# Pairing a minibinder with a sulfur carrier protein

An exposed protein strand poses a double chemical problem. Its backbone needs hydrogen-bonding partners, while the neighbouring side chains need surfaces that match them in size and polarity. Here the site combined strands and loops on the molybdopterin synthase sulfur carrier subunit from Candidatus Hadarchaeia, and the binder was a 74-residue miniprotein.

Target sequence: MKIKVTFYTRLKEFTGEAQTTVELEENGTVLDLMKKLAEKYGKPFEEYVLDPNQGIKPYIKVVAKAPATGEKLKDGSSVSILLDTDAFLKGRKEVEIYPIIGGG

Starting binder: GLEVELEFKNGSVVVVREGITIVLPSSEKGLLFFIKAKNDRVFIERIDEDFSSIIEEVSPERLREIAKEELVPQ

Modelled complex:
Amino acid sequence: MKIKVTFYTRLKEFTGEAQTTVELEENGTVLDLMKKLAEKYGKPFEEYVLDPNQGIKPYIKVVAKAPATGEKLKDGSSVSILLDTDAFLKGRKEVEIYPIIGGG
Amino acid sequence: GLEVELEFKNGSVVVVREGITIVLPSSEKGLLFFIKAKNDRVFIERIDEDFSSIIEEVSPERLREIAKEELVPQ
Repeated sequence: MKIKVTFYTRLKEFTGEAQTTVELEENGTVLDLMKKLAEKYGKPFEEYVLDPNQGIKPYIKVVAKAPATGEKLKDGSSVSILLDTDAFLKGRKEVEIYPIIGGG
Repeated sequence: GLEVELEFKNGSVVVVREGITIVLPSSEKGLLFFIKAKNDRVFIERIDEDFSSIIEEVSPERLREIAKEELVPQ
């Protein structure tokens, strides 16, 4: 399956681009996506987004835009949701990745 | 579990329920709102243009007010 990935803020500095497309197995997870991106963009990207103890750094937010079944608004438009590390990407076409630092 | 039906300025309706974090753009300031329900409690995380955030617990009634005043689905 093909997933379009959009990068925001400091992530664009590591990748040199605003968007890319990643090919994943049909059972690919968010973590699998991030590992593929780390292979593509190299160690500075990997160190910024991955944590050996938790998989993905807690300040990295992966957001999916619909349609996926059951995520539509009542008017038929779509809503975006936050995906967990182990969420399957099957049925998704796009994700956005944000580095969001909590202020407390 | 908890389900909160939100009506936005444009008349669109979404249901917030446990296990899902909804992501919406802000209509007035900041970039995004993260809205989640957990253990019968509702939380809003407001994301600023500098990608910093503040998390606040709100009542379901307060959340419905915020949705009507500040939020616009994409």

All structures and binding changes came from computation, and none was measured.

In the starting model, binder Thr21 and Val23 made backbone hydrogen bonds to target Leu82 and Ser80, while binder Phe51 and Ser53 did likewise along the target's tail, at Ile101 and Gly103. Each round was compared with the parent, the best design up to that point.

## The tail and the paired strands

In round 1, Phe51→Met was predicted to make no difference to binding. The binder's ring had rested against target Tyr8, Thr9, Tyr98 and Ile100. Methionine gave up Tyr8, reached Pro99 and kept the backbone bond to Ile101, suggesting that a flexible nonpolar chain could stand in for the ring. The parent was retained.

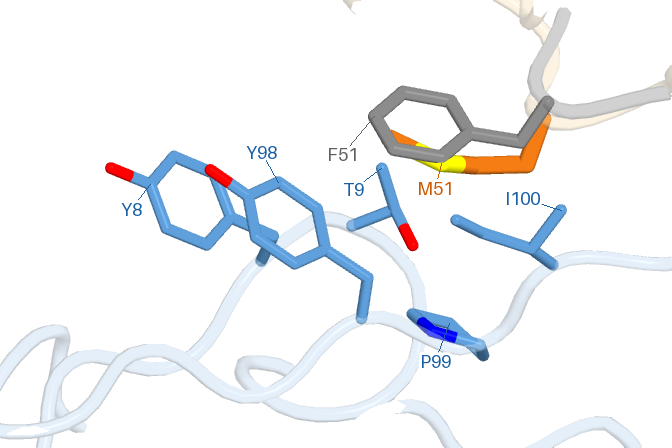
Phe51→Met beside target Tyr8, Thr9, Tyr98, Pro99 and Ile100, with the old side chain gray, the new one orange and the target blue. In every panel, a dashed line is a polar contact in that particular model; the description keeps to bonds found in a majority of the models.

Round 2 combined Thr21→Phe, Ile22→Asn and Phe34→Tyr, which, put simply, made the binder stick less tightly in the prediction. The original residues had covered target Leu82, Val79 and Lys61. Added bulk or polarity could have disturbed this largely nonpolar packing, but the variant could not be placed reliably, and no edit could be singled out.

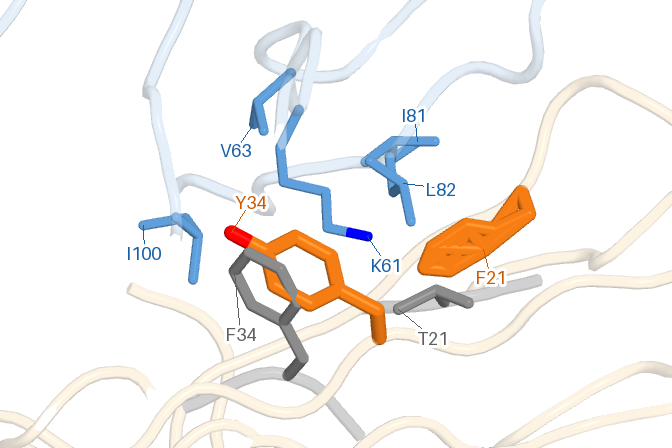
Phe34→Tyr and Thr21→Phe with target Lys61, Val63, Ile81, Leu82 and Ile100.

For the Val14→Ile variant of round 3, the interface was predicted to bind no differently. The slightly longer side chain exchanged target Leu73 for Val79, apparently an even trade between hydrophobic partners. Valine stayed.

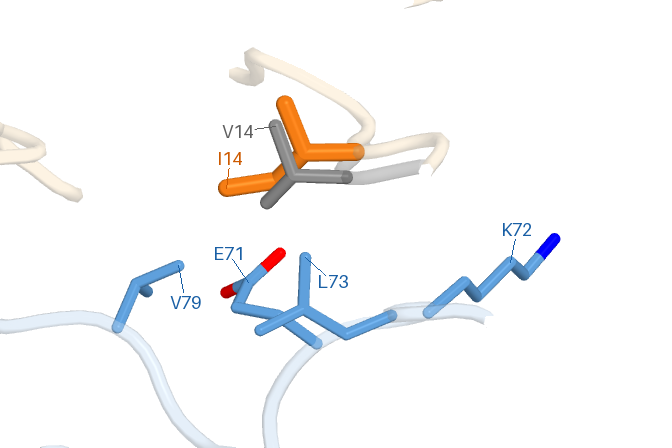
Val14→Ile with target Glu71, Lys72, Leu73 and Val79.

Under Phe34→Asn, Phe51→Leu and Gln74→Phe in round 4, predicted binding was impaired. Binder Phe34 had lain against target Lys61 and Leu82, Phe51 had met the tail, and Gln74 had only grazed the target. No dependable arrangement emerged to show what replaced these contacts, and the set was discarded.

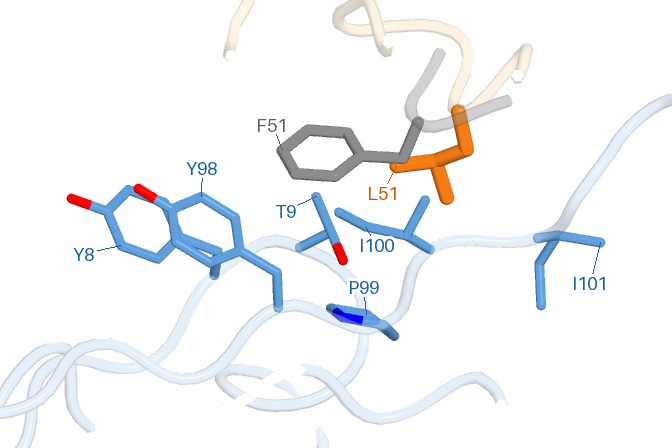
Phe51→Leu, with the variant laid onto the earlier design's pose, beside target Tyr8, Thr9 and Tyr98 through Ile101.

Round 5 took Phe51→Leu alone, a predicted upgrade to binding. Leucine lost target Tyr8, gained Pro99 and held Thr9, Tyr98, Ile100 and the backbone bond to Ile101; elsewhere, binder Val13 left target Lys74. Methionine had reached the same partners without benefit, so the contacts alone did not explain the gain. This variant became the parent, and suspicion for round 4 shifted to the other two edits.

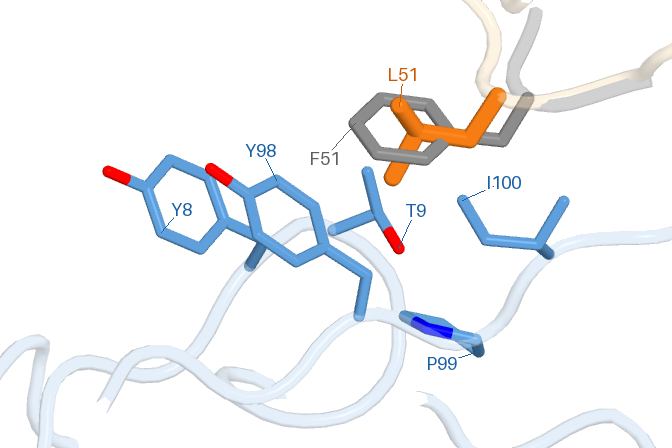
Phe51→Leu with target Tyr8, Thr9, Tyr98, Pro99 and Ile100.

## The loop from target Glu71 to Val79

The Ser12→Phe variant of round 6 was predicted to bind far worse. The binder's serine had only brushed target Leu73, Lys74 and Asp75, and with phenylalanine the complex could not be modelled with confidence. A residue with little contact may still occupy a space too tight for a ring. Serine was kept.

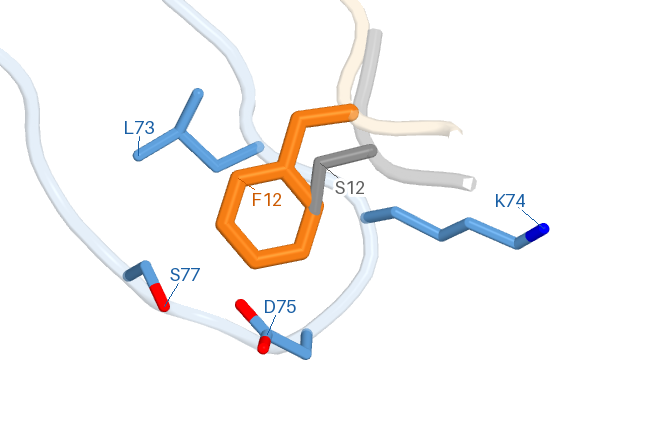
Ser12→Phe with target Leu73, Lys74, Asp75 and Ser77.

In round 7, Ile22→Phe was predicted to improve binding. Isoleucine had scarcely reached target Val79 and Ser80, whereas the ring lay against Glu71, Val79 and Ile81. Binder Val14 also gained contact with Glu71. The larger nonpolar surface seemed to fill space left open beside the paired strands, and Phe22 was carried forward.

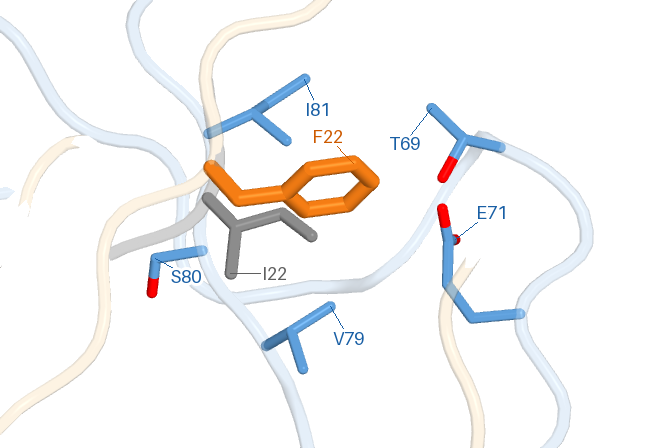
Ile22→Phe with target Thr69, Glu71, Val79, Ser80 and Ile81.

Round 8 brought Ser12→Leu, Pro25→Lys and Ser52→Arg, and the modelled binder stuck less tightly. In the new parent, Ser12 touched target Leu73 and hydrogen-bonded to the backbone of Lys74. Leucine touched Leu73 and Ser77 but could not make that bond. Hydrogen bonds from binder Asn10 to target Ser77 and from binder Val13 to target Lys72 also vanished, as did the Val14 contact with Glu71. Positions 25 and 52 had little or no contact in either form. The set was dropped.

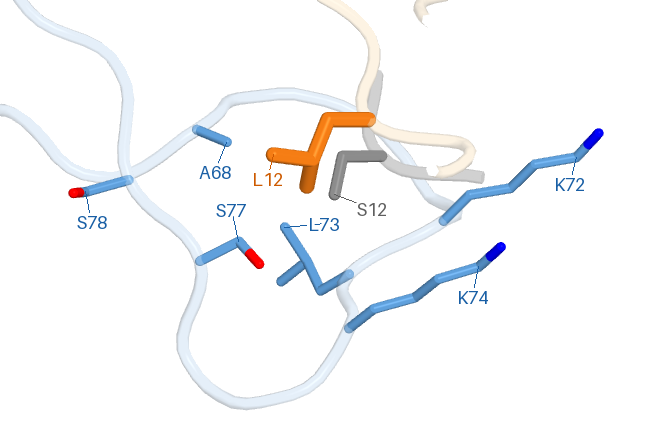
Ser12→Leu with target Ala68, Lys72, Leu73, Lys74, Ser77 and Ser78.

For Ser12→Gln in round 9, the computed interface bound far worse. No trustworthy placement was found, leaving the fate of serine's bond to target Lys74 unknown. Glutamine can also form hydrogen bonds, so polarity alone appeared insufficient, and serine's short reach probably mattered.

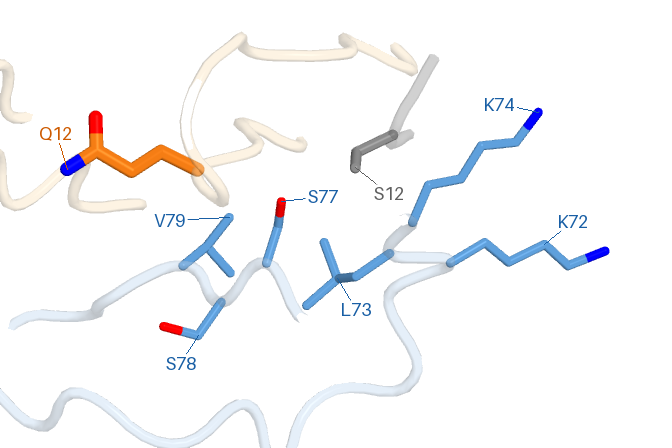
Ser12→Gln, with the variant laid onto the earlier design's pose, beside target Lys72 through Lys74 and Ser77 through Val79.

Predicted binding under Asn10→Lys, in round 10, was impaired. Asparagine had hydrogen-bonded to target Ser77, while lysine merely skimmed Asp75 without forming a salt bridge. Binder Ser12, Val13 and Val14 also lost their links to target Lys74, Lys72 and Glu71, suggesting that these contacts supported one another. Asn10 remained.

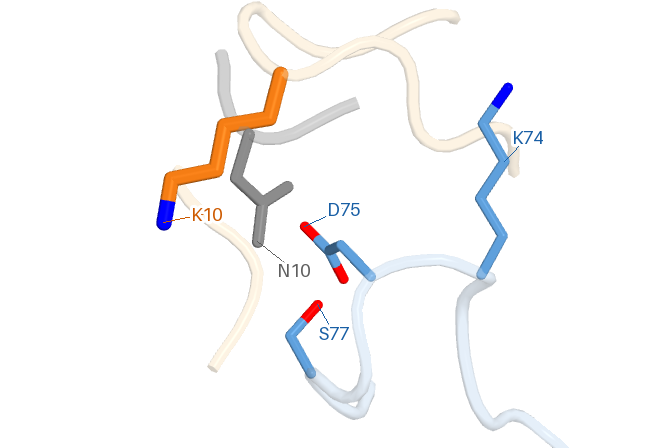
Asn10→Lys with target Lys74, Asp75 and Ser77.

Round 11 isolated Ser12→Leu, a large predicted downgrade. Leucine met target Val79 in place of Leu73 and Lys74. Binder Val13 lost its backbone bond to Lys72, and both Val14 and Phe22 came away from Glu71. As with the other larger replacements, the likely cause was a poor fit against the loop, although the contacts did not explain why round 8 had been milder. The parent stood.

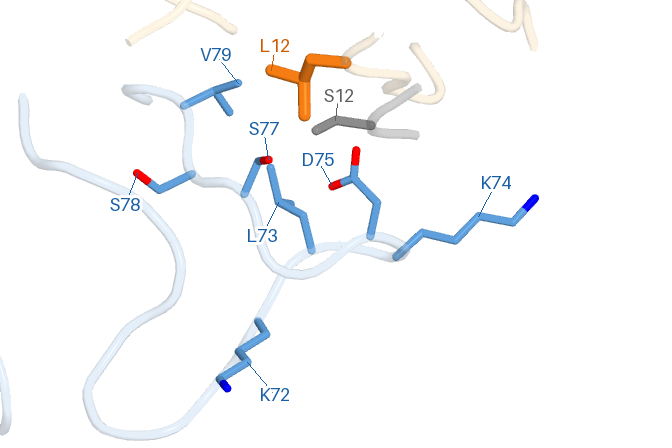
Ser12→Leu with target Lys72 through Asp75 and Ser77 through Val79.

## The surface around target Ile100

The round 12 variant, carrying Glu28→Ser, Ile47→Val and Leu51→Met, was predicted to bind better. Position 28 made no lasting contact before or after, and valine kept isoleucine's contact with target Ile100. Methionine touched Tyr98 where this parent's leucine had touched Pro99, preserving Thr9, Ile100 and the bond to Ile101. All three edits were adopted, but none could be credited alone, particularly since methionine had offered no advantage in round 1.

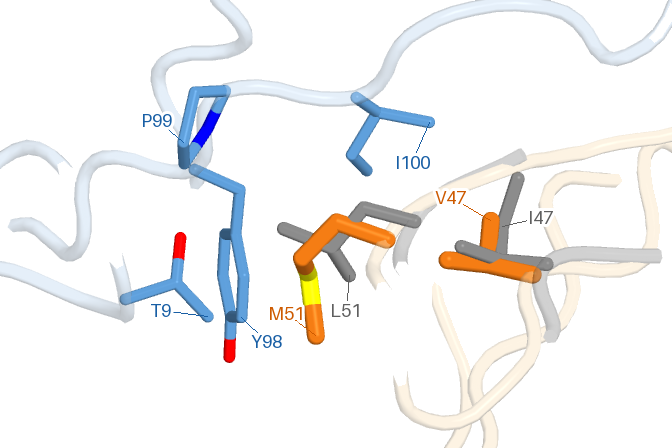
Leu51→Met and Ile47→Val with target Thr9, Tyr98, Pro99 and Ile100.

In round 13, Phe34→Trp was predicted to impair binding. Both rings touched target Lys61, Val63, Leu82 and Ile100, but with tryptophan, binder Val23 lost contact with Leu82. The larger indole found no new partner and may have crowded the neighbouring strand. Phenylalanine stayed.

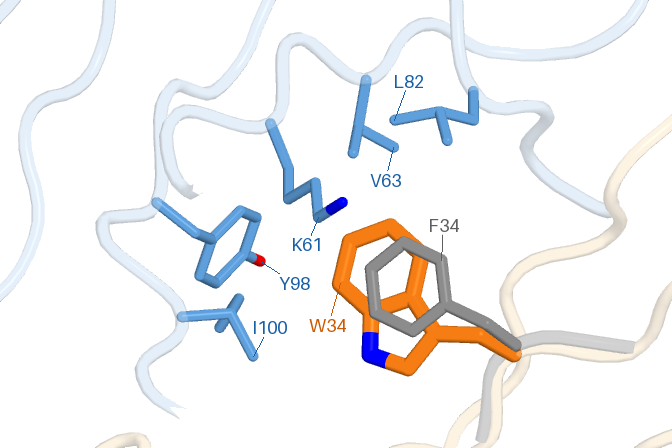
Phe34→Trp with target Lys61, Val63, Leu82, Tyr98 and Ile100.

Round 14 joined Val13→Ser, Phe34→Tyr and Gln74→Met, and the binder was expected to stick far less tightly. Tyrosine kept target Leu82 and Ile100 but lost Lys61 and Val63. The backbone bond from binder position 13 moved from target Lys72 to Lys74, and that from binder position 74 to target Ser78 disappeared. Asn10, Ser12 and Val14 also lost loop contacts. With changes so widespread, the blame could not be divided, and all three edits were set aside.

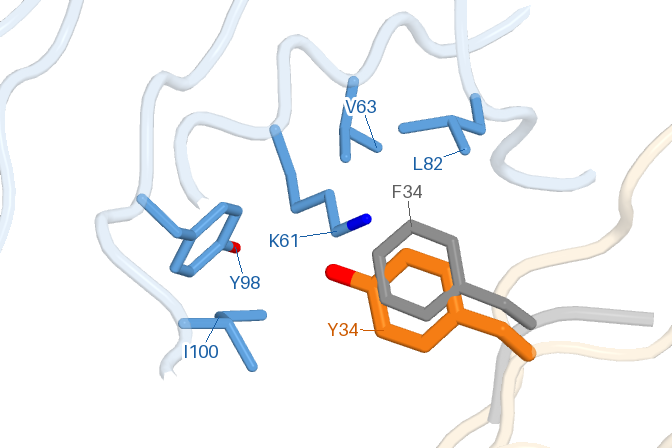
Phe34→Tyr with target Lys61, Val63, Leu82, Tyr98 and Ile100.

## Target Val79, Tyr98 and their surroundings

For Leu24→Arg in round 15, the interface was predicted to bind far worse. The binder's leucine had rested on target Val79, and the variant yielded no reliable complex. A long, charged side chain was presumably a poor substitute at this hydrophobic contact, so leucine was retained.

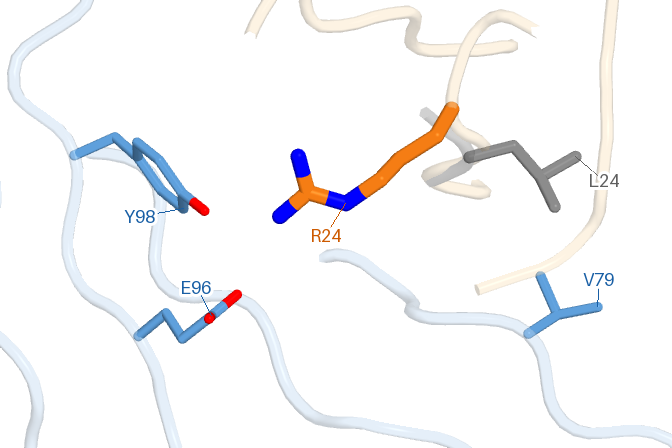
Leu24→Arg with target Val79, Glu96 and Tyr98.

Under Arg17→His, Leu24→Phe and Leu32→Ile in round 16, computed binding was severely impaired. Histidine lost the salt bridge from binder Arg17 to target Glu71, while Phe24 and Ile32 still touched Val79 and Tyr98, respectively. Binder Asn10 and Ser12 lost their hold on the loop. The missing charge pair or altered packing could each have contributed, and the parent was unchanged.

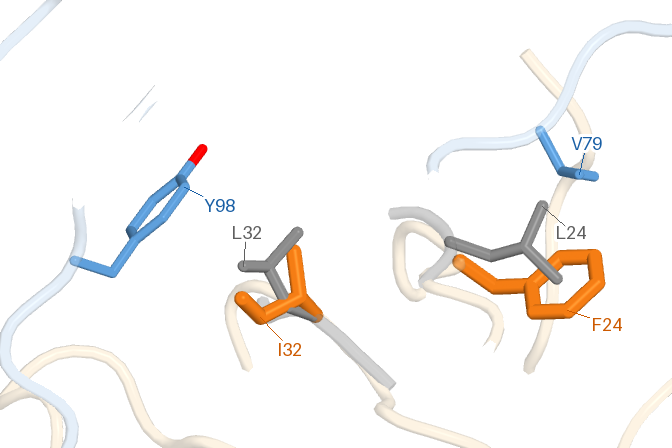
Leu24→Phe and Leu32→Ile with target Val79 and Tyr98.

Round 17 made the edit Leu31→Asp, an upgrade in predicted binding. Neither side chain made persistent contact with the target, so the interface offered no direct explanation. Aspartate might have suited this binder loop or its contact with water better. The variant became the parent.

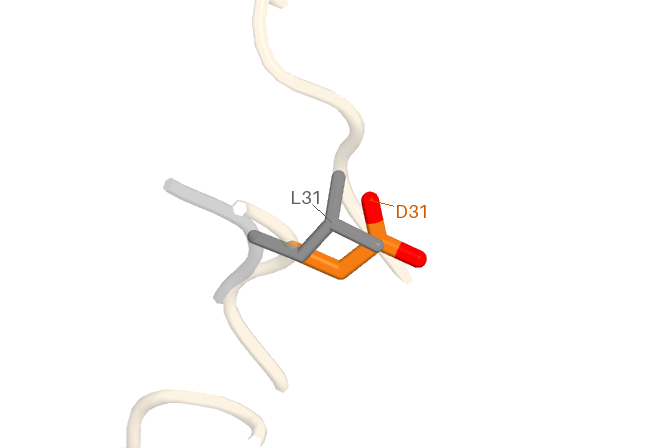
Leu31→Asp, with no target residue close enough to be drawn.

The Leu32→Ala variant of round 18 was predicted to bind far worse. Leucine had leaned on target Tyr98, and alanine's methyl group kept no stable contact. Unlike its neighbour at position 31, this leucine appeared to supply important hydrophobic surface, and it was kept.

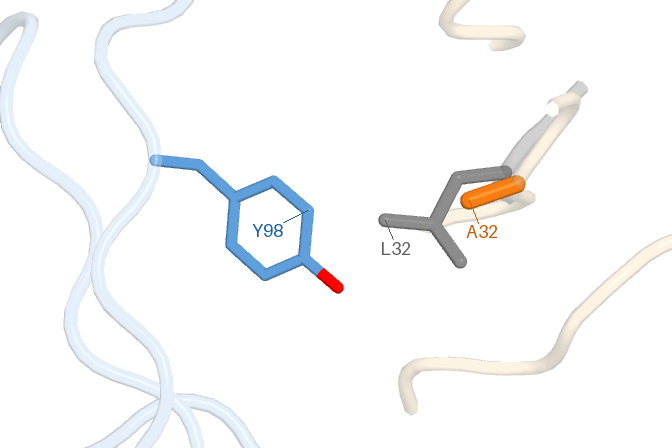
Leu32→Ala with target Tyr98.

In round 19, Ile20→Tyr, Val23→Ser and Glu45→Phe together were predicted to impair binding greatly. Binder Ile20 had touched target Ile81, Val23 had covered Val63, Ser80 and Ile81, and Glu45 had hardly reached Ile100. Serine has less nonpolar surface than valine and favors strands less, making it a plausible culprit. The variant's placement was too uncertain to test that idea, however, and the edits were not separated or kept.

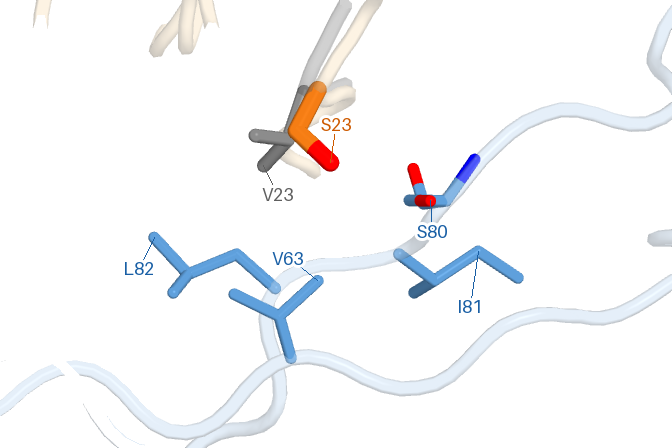
Val23→Ser with target Val63, Ser80, Ile81 and Leu82.

## The assembled interface

The best design was the one from round 17, carrying Ile22→Phe, Glu28→Ser, Leu31→Asp, Ile47→Val and Phe51→Met relative to the start. It was predicted to bind far better than the starting binder, with a confidently modelled interface.

Final binder: GLEVELEFKNGSVVVVREGITFVLPSSSKGDLFFIKAKNDRVFIERVDEDMSSIIEEVSPERLREIAKEELVPQ

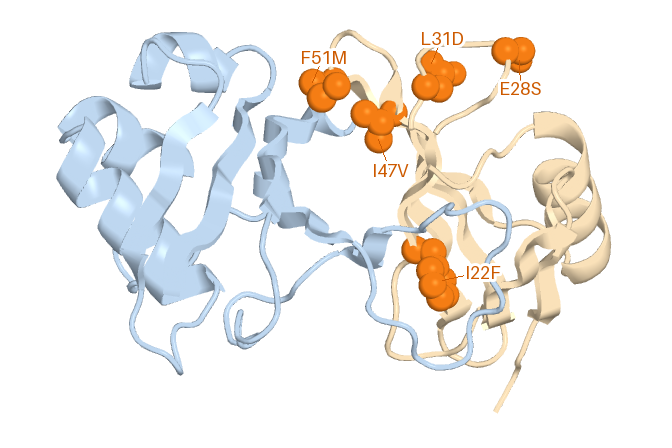
The whole final complex, with the target pale blue, the binder pale orange and the side chains that differ from the start as orange spheres.

The predictions favored backbone pairing flanked by well-fitted hydrophobic side chains. Binder Thr21 and Val23 paired with target Leu82 and Ser80, and Met51 and Ser53 held the tail at Ile101 and Gly103. Around these bonds, the preferred binder had an aromatic ring at position 22 over target Glu71, Val79 and Ile81, leucine at 24 against Val79, and leucine at 32 against Tyr98. Phenylalanine suited position 34, beside Lys61, Val63 and Ile100. Position 51 accepted several nonpolar side chains, with leucine or methionine in the higher-ranked designs.

At the target's loop, the predictions favored short polar residues: binder Asn10 bonding to Ser77, and Ser12 bonding to Ser77 and the Lys74 backbone, next to the backbone bond from binder Val13 to target Lys72. Away from the contact surface, they preferred aspartate to leucine at position 31. The changes to avoid were larger side chains at 12, lysine at 10, arginine at 24, truncation at 32 and a bulkier ring at 34.